The surface that the binder covers is a mostly helical patch of a Streptococcus type III toxin-antitoxin system toxin of the ToxN/AbiQ family, where aromatic and aliphatic side chains lie among charged ones. All structures and effects on binding described here are computed, not measured.

Target sequence: MTEFSFHFISDSYINYLRKKEPHIQENKKGTRPYLVLGVAINGLEYYIPFSSPKFIENETGEITYSAPKIHKNLFHTLSRVNSEGKVEYLGNLLINNMLPAPLTEVDFIDFKELFATDKQYAILLSKQYDVVKNDIEKIVAQALKVYNMRVGVGELSDLNPYQTLIKNQCCDFQLLELMKSNYEK

Starting binder, a 68-residue minibinder: RRRRRSFDVREAVERIRELLRSGNPKEAARLFLRYMDNDPDNDDAIELFRVVADASDDTFKEILAAFR

In silico complex, binder last:
């Protein structure tokens, strides 16, 4: 089984990246968790941000799940069947916004320590951990595909509609790699 | 590794699960906290969390309230 872990990333580093890459998610004052894959992408560890599940109320008051407004290939939805036989949506991994980070700017999430700080959040995050454990090989394969598609689009001016969508909806991974290198001096 | 007060996490999970099945969420929460006080490693903590995370929404709310 592919190894993985959850980490927080410092506000200072995320704000540094956001200066040149507006796709990078707001870091919620250091409380956004990231998934770290046990495999390298371009020789680097990439961090995939979690996003909370979103629900919308329709005109009859019914609450329904609202998927991210990006191409379906660019994110992975975390869901499970709960003890009552119903689908429980736990949020999304925004693979389009994955980023490399220096080891000095990341903090491993220890679930016992998290429980001491926020018991409900620790238990919620453990549900996501279990789903990621079941899905990890699909997530790795998807992350590799997204990386290669975005890098392959490059700076070409003659893009088909799908290539244009990939360019517009993904971070510029090569820019982020350069920015990480510059941050490390 | 310095040995903590050890416990079988599978036994702990089953004891907590039995209390939940018998309608005793306050007692389940107290027992859960007792196992967490034994300083479980990350994998054992996640195993304990799973039994609470798998409870119905109403039971989960009662467990959270009992943690206070």
């Amino acid at each position: 089984m592919t190894e993985f872990s959850f980490h927080f990333i410092s506000d200072s580093y995320i704000n540094y990246l956001r200066k040149k890459e507006p796709h990078i998610q707001e870091n919620k004052k250091g409380t956004r968790p990231y998934l770290v894959l046990g495999v390298a992408i371009n020789g680097l560890e990439y961090y995939i941000p979690f996003s909370s599940p979103k629900f919308i109320e329709n005109e009859t008051g019914e609450i329904t799940y609202s998927a991210p407004k990006i191409h379906k290939n660019l994110f992975h939805t975390l869901s499970r069947v709960n003890s009552e036989g119903k689908v429980e949506y736990l949020g999304n991994l925004l693979i389009n916004n994955m980023l490399p980070a220096p080891l000095t700017e990341v903090d491993f999430i220890d679930f016992k320590e998290l429980f001491a700080t926020d018991k409900q959040y620790a238990i919620l995050l453990s549900k996501q951990y279990d789903v990621v454990k079941n899905d990890i090989e699909k997530i790795v394969a998807q992350a590799l595909k997204v990386y290669n598609m975005r890098v392959g689009v490059g700076e070409l001016s003659d893009l088909n509609p799908y290539q244009t969508l990939i360019k517009n909806q993904c971070c510029d991974f090569q820019l982020l790699e350069l920015m990480k290198s510059n941050y490390e001096k | 590794r310095r040995r903590r007060r050890s416990f079988d996490v599978r036994e702990a999970v089953e004891r907590i699960r039995e209390l939940l099945r018998s309608g005793n969420p306050k007692e389940a929460a107290r027992l859960f906290l007792r196992y967490m006080d034994n300083d479980p490693d990350n994998d054992d903590a996640i195993e304990l969390f799973r039994v609470v995370a798998d409870a119905s929404d109403d039971t989960f709310k009662e467990i959270l309230a009992a943690f206070r």

The starting design gathers F32, L33 and M36 of helix 2 and F49 of helix 3 around target F115. Binder D39, R50 and D54 form salt bridges with target K112, D130 and R80, respectively. Each candidate is compared with the parent, the best design up to that point.

The first candidate combines D39A, D43Y and F60Y, and the modelled interface deteriorates sharply. Alanine cannot keep the salt bridge to target K112, whereas binder D43 has no steady partner to lose. Tyrosine adds a hydroxyl to the ring that rests on target I123. No reliable pose emerges, so blame cannot be apportioned.

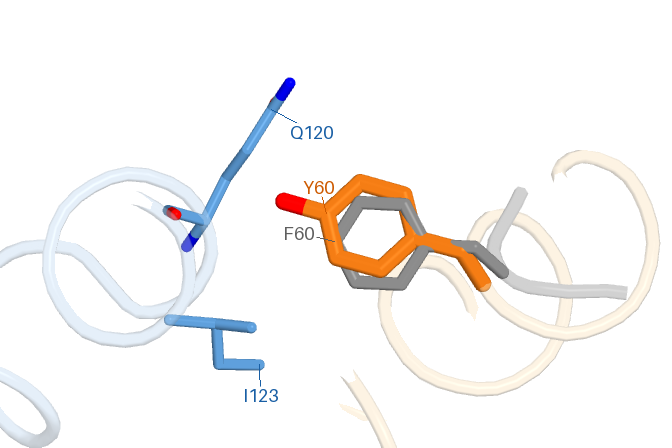
F60Y near target Q120 and I123, overlaid on the parent's pose, with the old side chain gray, the new one orange and target residues blue. Dashes in these pictures mark polar contacts in a single prediction; the text follows the consensus of the predictions, so the two can differ.

With D39E, R50E and L64Y, the candidate comes out far behind in the prediction. Its placement is uncertain, but charge offers a plausible reason: R50E puts an acid opposite target D130. The other swaps lengthen the partner of target K112 and enlarge the residue against target Q120.

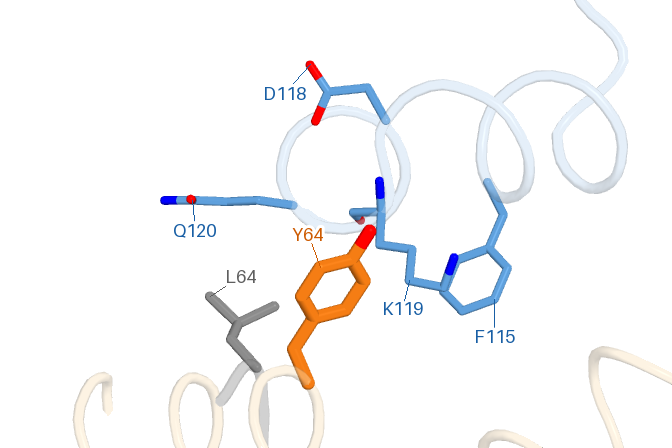
L64Y overlaid on the parent's pose, with target F115, D118, K119 and Q120.

Together, L33I, F49P, A53V and D54K are predicted to destabilize the complex greatly, leaving no dependable pose. Binder F49 touches target F111, F115, A122, I123 and S126, and proline probably both empties this space and distorts helix 3. Lysine also faces target R80 with a like charge, while positions 33 and 53 acquire β-branched side chains that suit helices less well.

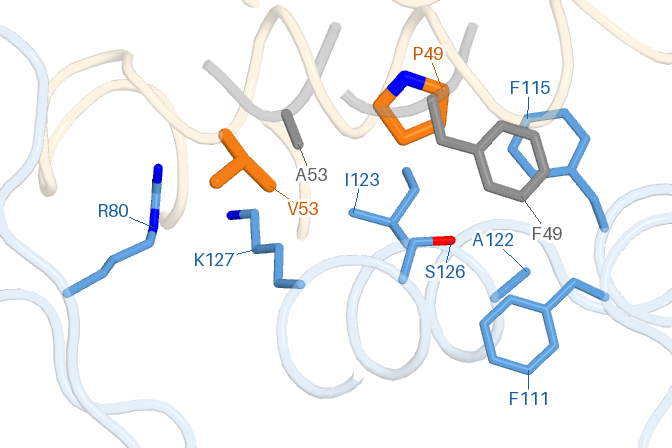
F49P and A53V with target R80, F111, F115, A122, I123, S126 and K127.

The set F32W, M36R and D54N is computed to be highly unfavorable, and the binder cannot be placed with confidence. Tryptophan may crowd target F115, arginine brings positive charge to where methionine lies against target K112, and asparagine lacks the charge that pairs with target R80.

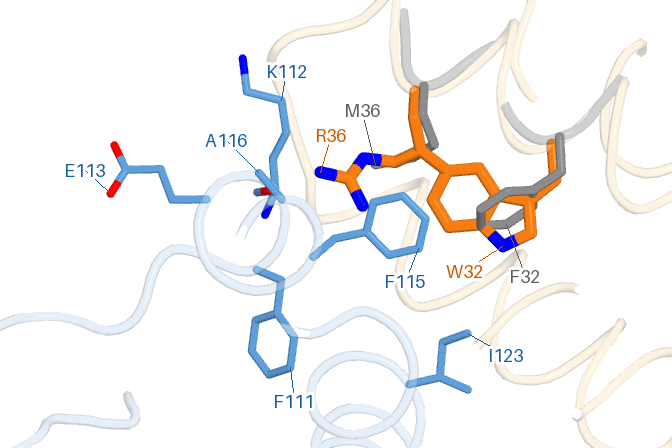
M36R and F32W overlaid on the parent's pose, with target F111, K112, E113, F115, A116 and I123.

When L33Y, F49L, A53G and R68Q are introduced, the modelled interface improves. Binder Y33 keeps the contact with target F115, and the smaller L49 retains F111, F115 and A122 while giving up I123 and S126. Binder G53 leaves target K127 but preserves its backbone hydrogen bond to R80, and Q68 reaches target K119, where arginine has no steady contact. Binder P40 and A45 also come against target K112, while F60 loses target I123. Smaller side chains may let helix 3 seat differently, though no swap is isolated. This candidate becomes the parent.

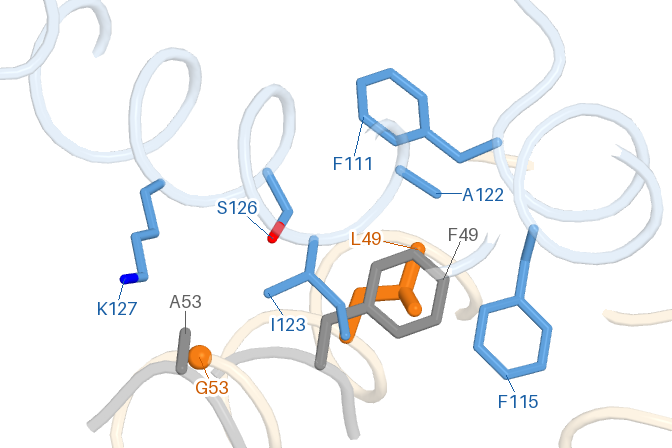
F49L and A53G with target F111, F115, A122, I123, S126 and K127.

Adding D39Q, A45G and L64A puts the candidate far behind in the prediction, without a trustworthy pose. Glutamine removes the charge paired with target K112, and glycine removes a methyl group lying against target F111 and K112. Binder L64 only grazes target K119, so its shortening may matter more within the binder.

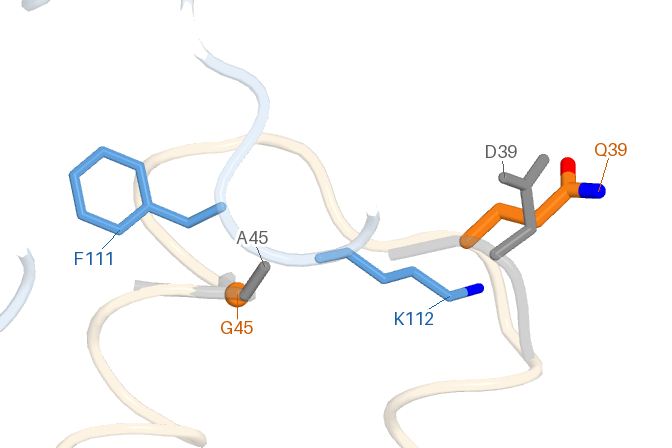
A45G and D39Q beside target F111 and K112.

F60Y, L64I and F67L, all in helix 4, are predicted to stabilize the complex substantially. Binder Y60 rests on target I123, whereas the parent's phenylalanine has no steady contact. Binder I64 brushes target Q120 and I123, and L67 remains marginal at K119. Elsewhere, binder I46 and R50 engage target S126, S56 meets target E84, and V52 leaves target I123. The gain may reflect this wider resettling, and it shows that F60Y, also present in the first candidate, can be accommodated. All three swaps are carried forward.

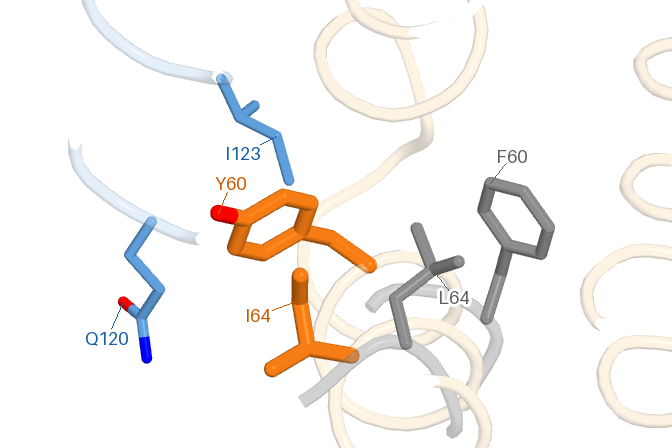
L64I and F60Y near target Q120 and I123, with the old binder laid onto the new pose.

A candidate bearing N42A, D54A and S56H is computed to be strongly unfavorable. Binder N42 lies against target F108 and hydrogen-bonds to the backbone of I109 and F111, bonds that an alanine side chain cannot make. The salt bridge to target R80 is removed too, and histidine adds bulk at target E84. No convincing pose is found.

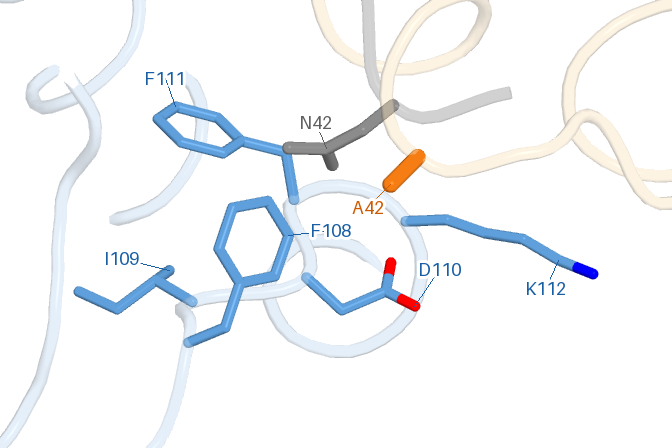
N42A with target F108, I109, D110, F111 and K112.

Under N42F, L49T, S56H and I64F, the modelled interface deteriorates severely and the pose becomes uncertain. Phenylalanine cannot reproduce the hydrogen bonds of binder N42 either, and threonine offers target F111, F115 and A122 less nonpolar surface. The rings at binder positions 56 and 64 may add crowding.

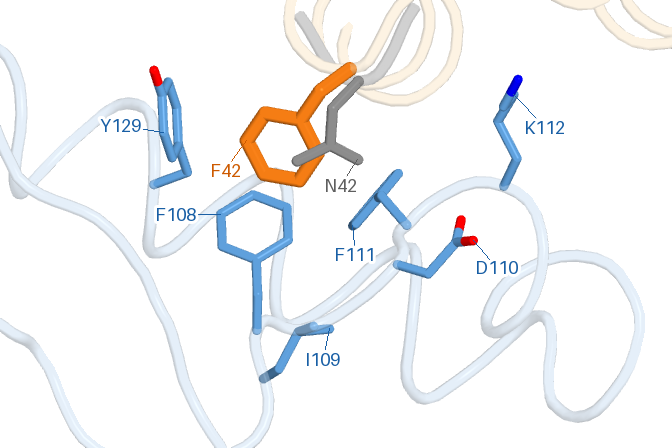
N42F among target F108, I109, D110, F111, K112 and Y129.

P40T, D57S, D58A and A65R leave the prediction essentially unchanged. Binder S57 replaces a like-charge encounter with target E84 by hydrogen bonding, T40 trades packing on target K112 for a backbone hydrogen bond, and positions 58 and 65 stay clear of the target. However, the salt bridges of binder D39 and R50 disappear, perhaps offsetting the gains. The parent is retained.

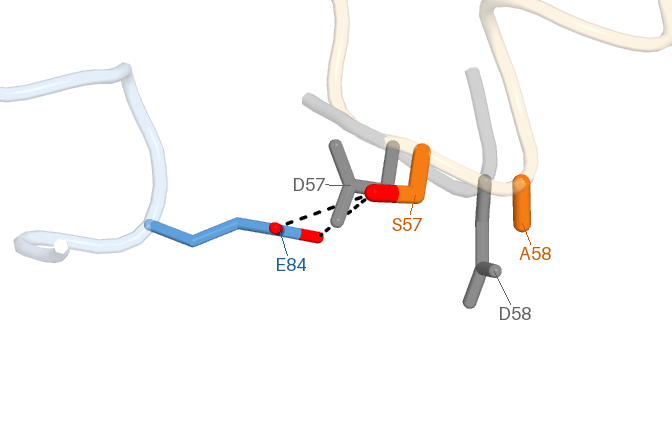
D57S and D58A shown with target E84.

The swaps F32Y, Y33F and D39E come out far behind in the prediction. They move a hydroxyl between two rings that contact target F115 and lengthen the acid facing target K112. With no reliable pose, the contacts do not explain why such conservative changes cost so much.

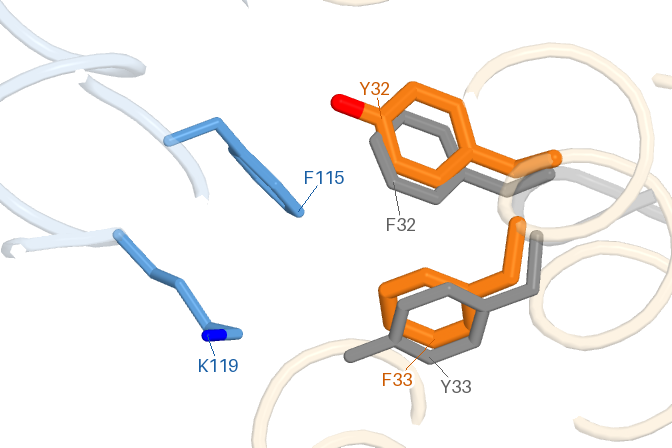
Y33F and F32Y near target F115 and K119.

Combining L49R, R50E and Y60W is predicted to destabilize the complex heavily, and no secure placement results. Arginine would bury a charge against target F111, F115 and A122, while glutamate again confronts target D130. Tryptophan may also fit poorly against target I123.

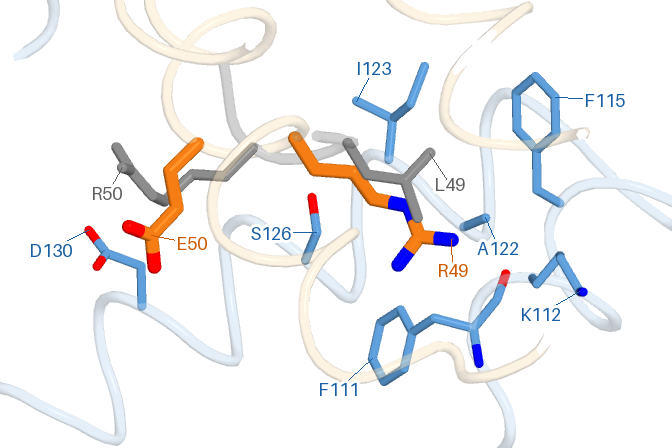
L49R and R50E overlaid on the parent's pose, with target F111, K112, F115, A122, I123, S126 and D130.

For D54W, A55D and I64T, the computed effect is very unfavorable. Binder W54 lies against target D130 and makes a backbone hydrogen bond to R80, but the salt bridge is gone. Binder D55 only skims target R80 and S83, and T64 loses the light contacts of isoleucine. The backbone hydrogen bond between binder R50 and target S126 also lapses, as does the contact of S56 with target E84. Moving the acid along by one residue apparently fails to compensate.

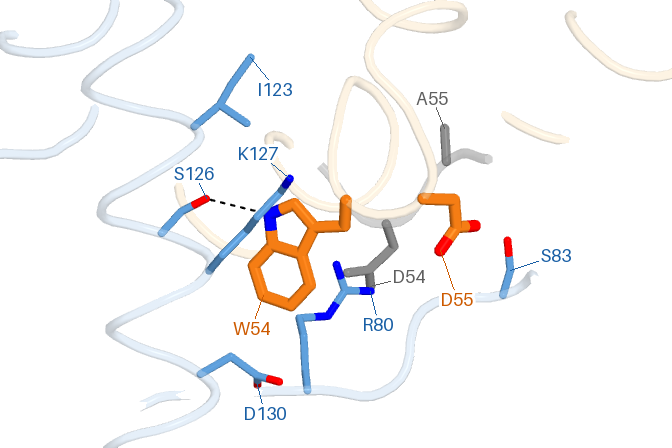
D54W and A55D with target R80, S83, I123, S126, K127 and D130.

With F32V, D39E, S56D and D57G, the modelled interface deteriorates markedly. The binder shifts, and none of the swapped residues holds a steady target contact. Valine may be too short to reach target F115, and aspartate places a negative charge where serine meets target E84.

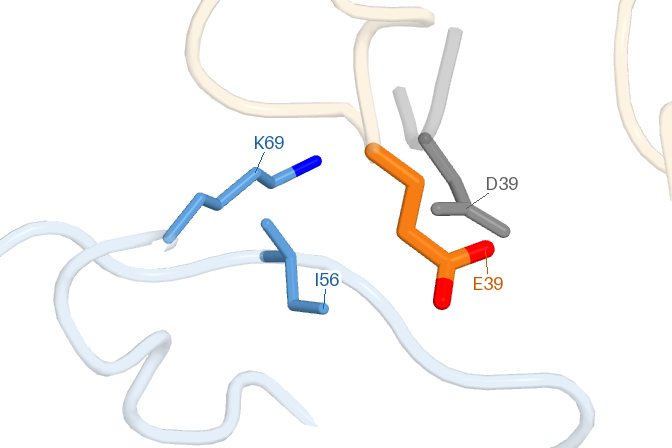
D39E with target I56 and K69, the old binder laid onto the new pose.

Y33F, M36E and S56A together fall far behind in the prediction and yield no credible pose. Glutamate could in principle pair with target K112, but it probably serves F115 poorly compared with methionine. The other swaps strip hydroxyls from the binder residues touching target F115 and E84.

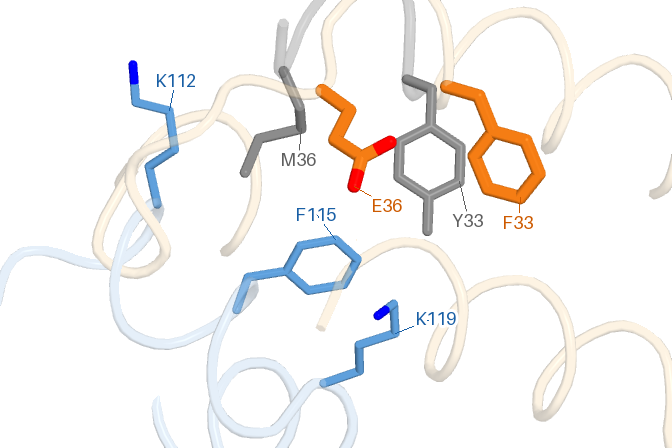
M36E and Y33F overlaid on the parent's pose, with target K112, F115 and K119.

The best design overall carries L33Y, F49L, A53G, F60Y, L64I, F67L and R68Q. It comes out far ahead of the start in the prediction, with a confidently modelled interface.

Final sequence: RRRRRSFDVREAVERIRELLRSGNPKEAARLFYRYMDNDPDNDDAIELLRVVGDASDDTYKEIIAALQ

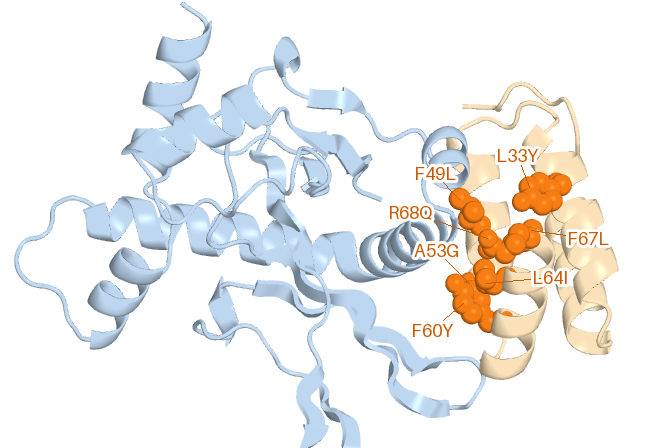
The final complex, with the target pale blue, the binder pale orange and side chains that differ from the start as orange spheres.

Because the swaps come in groups, preferences at individual positions remain inferences. The predictions favor a largely nonpolar center: binder F32, Y33 and M36 around target F115, I46 and L49 against target F111, and Y60 on target I123. Around it, they favor an amide at binder position 42 for the target backbone, a small residue at 53, and complementary charges, with binder D39 facing K112, R50 facing D130 and D54 facing R80. Losing the D39 and R50 salt bridges is tolerated in a candidate that gains other contacts, but every candidate that replaces either residue, or D54, fares much worse. The predictions argue against reversing these charges, placing charged residues at 36 or 49, putting proline or threonine at 49, and replacing N42 or S56.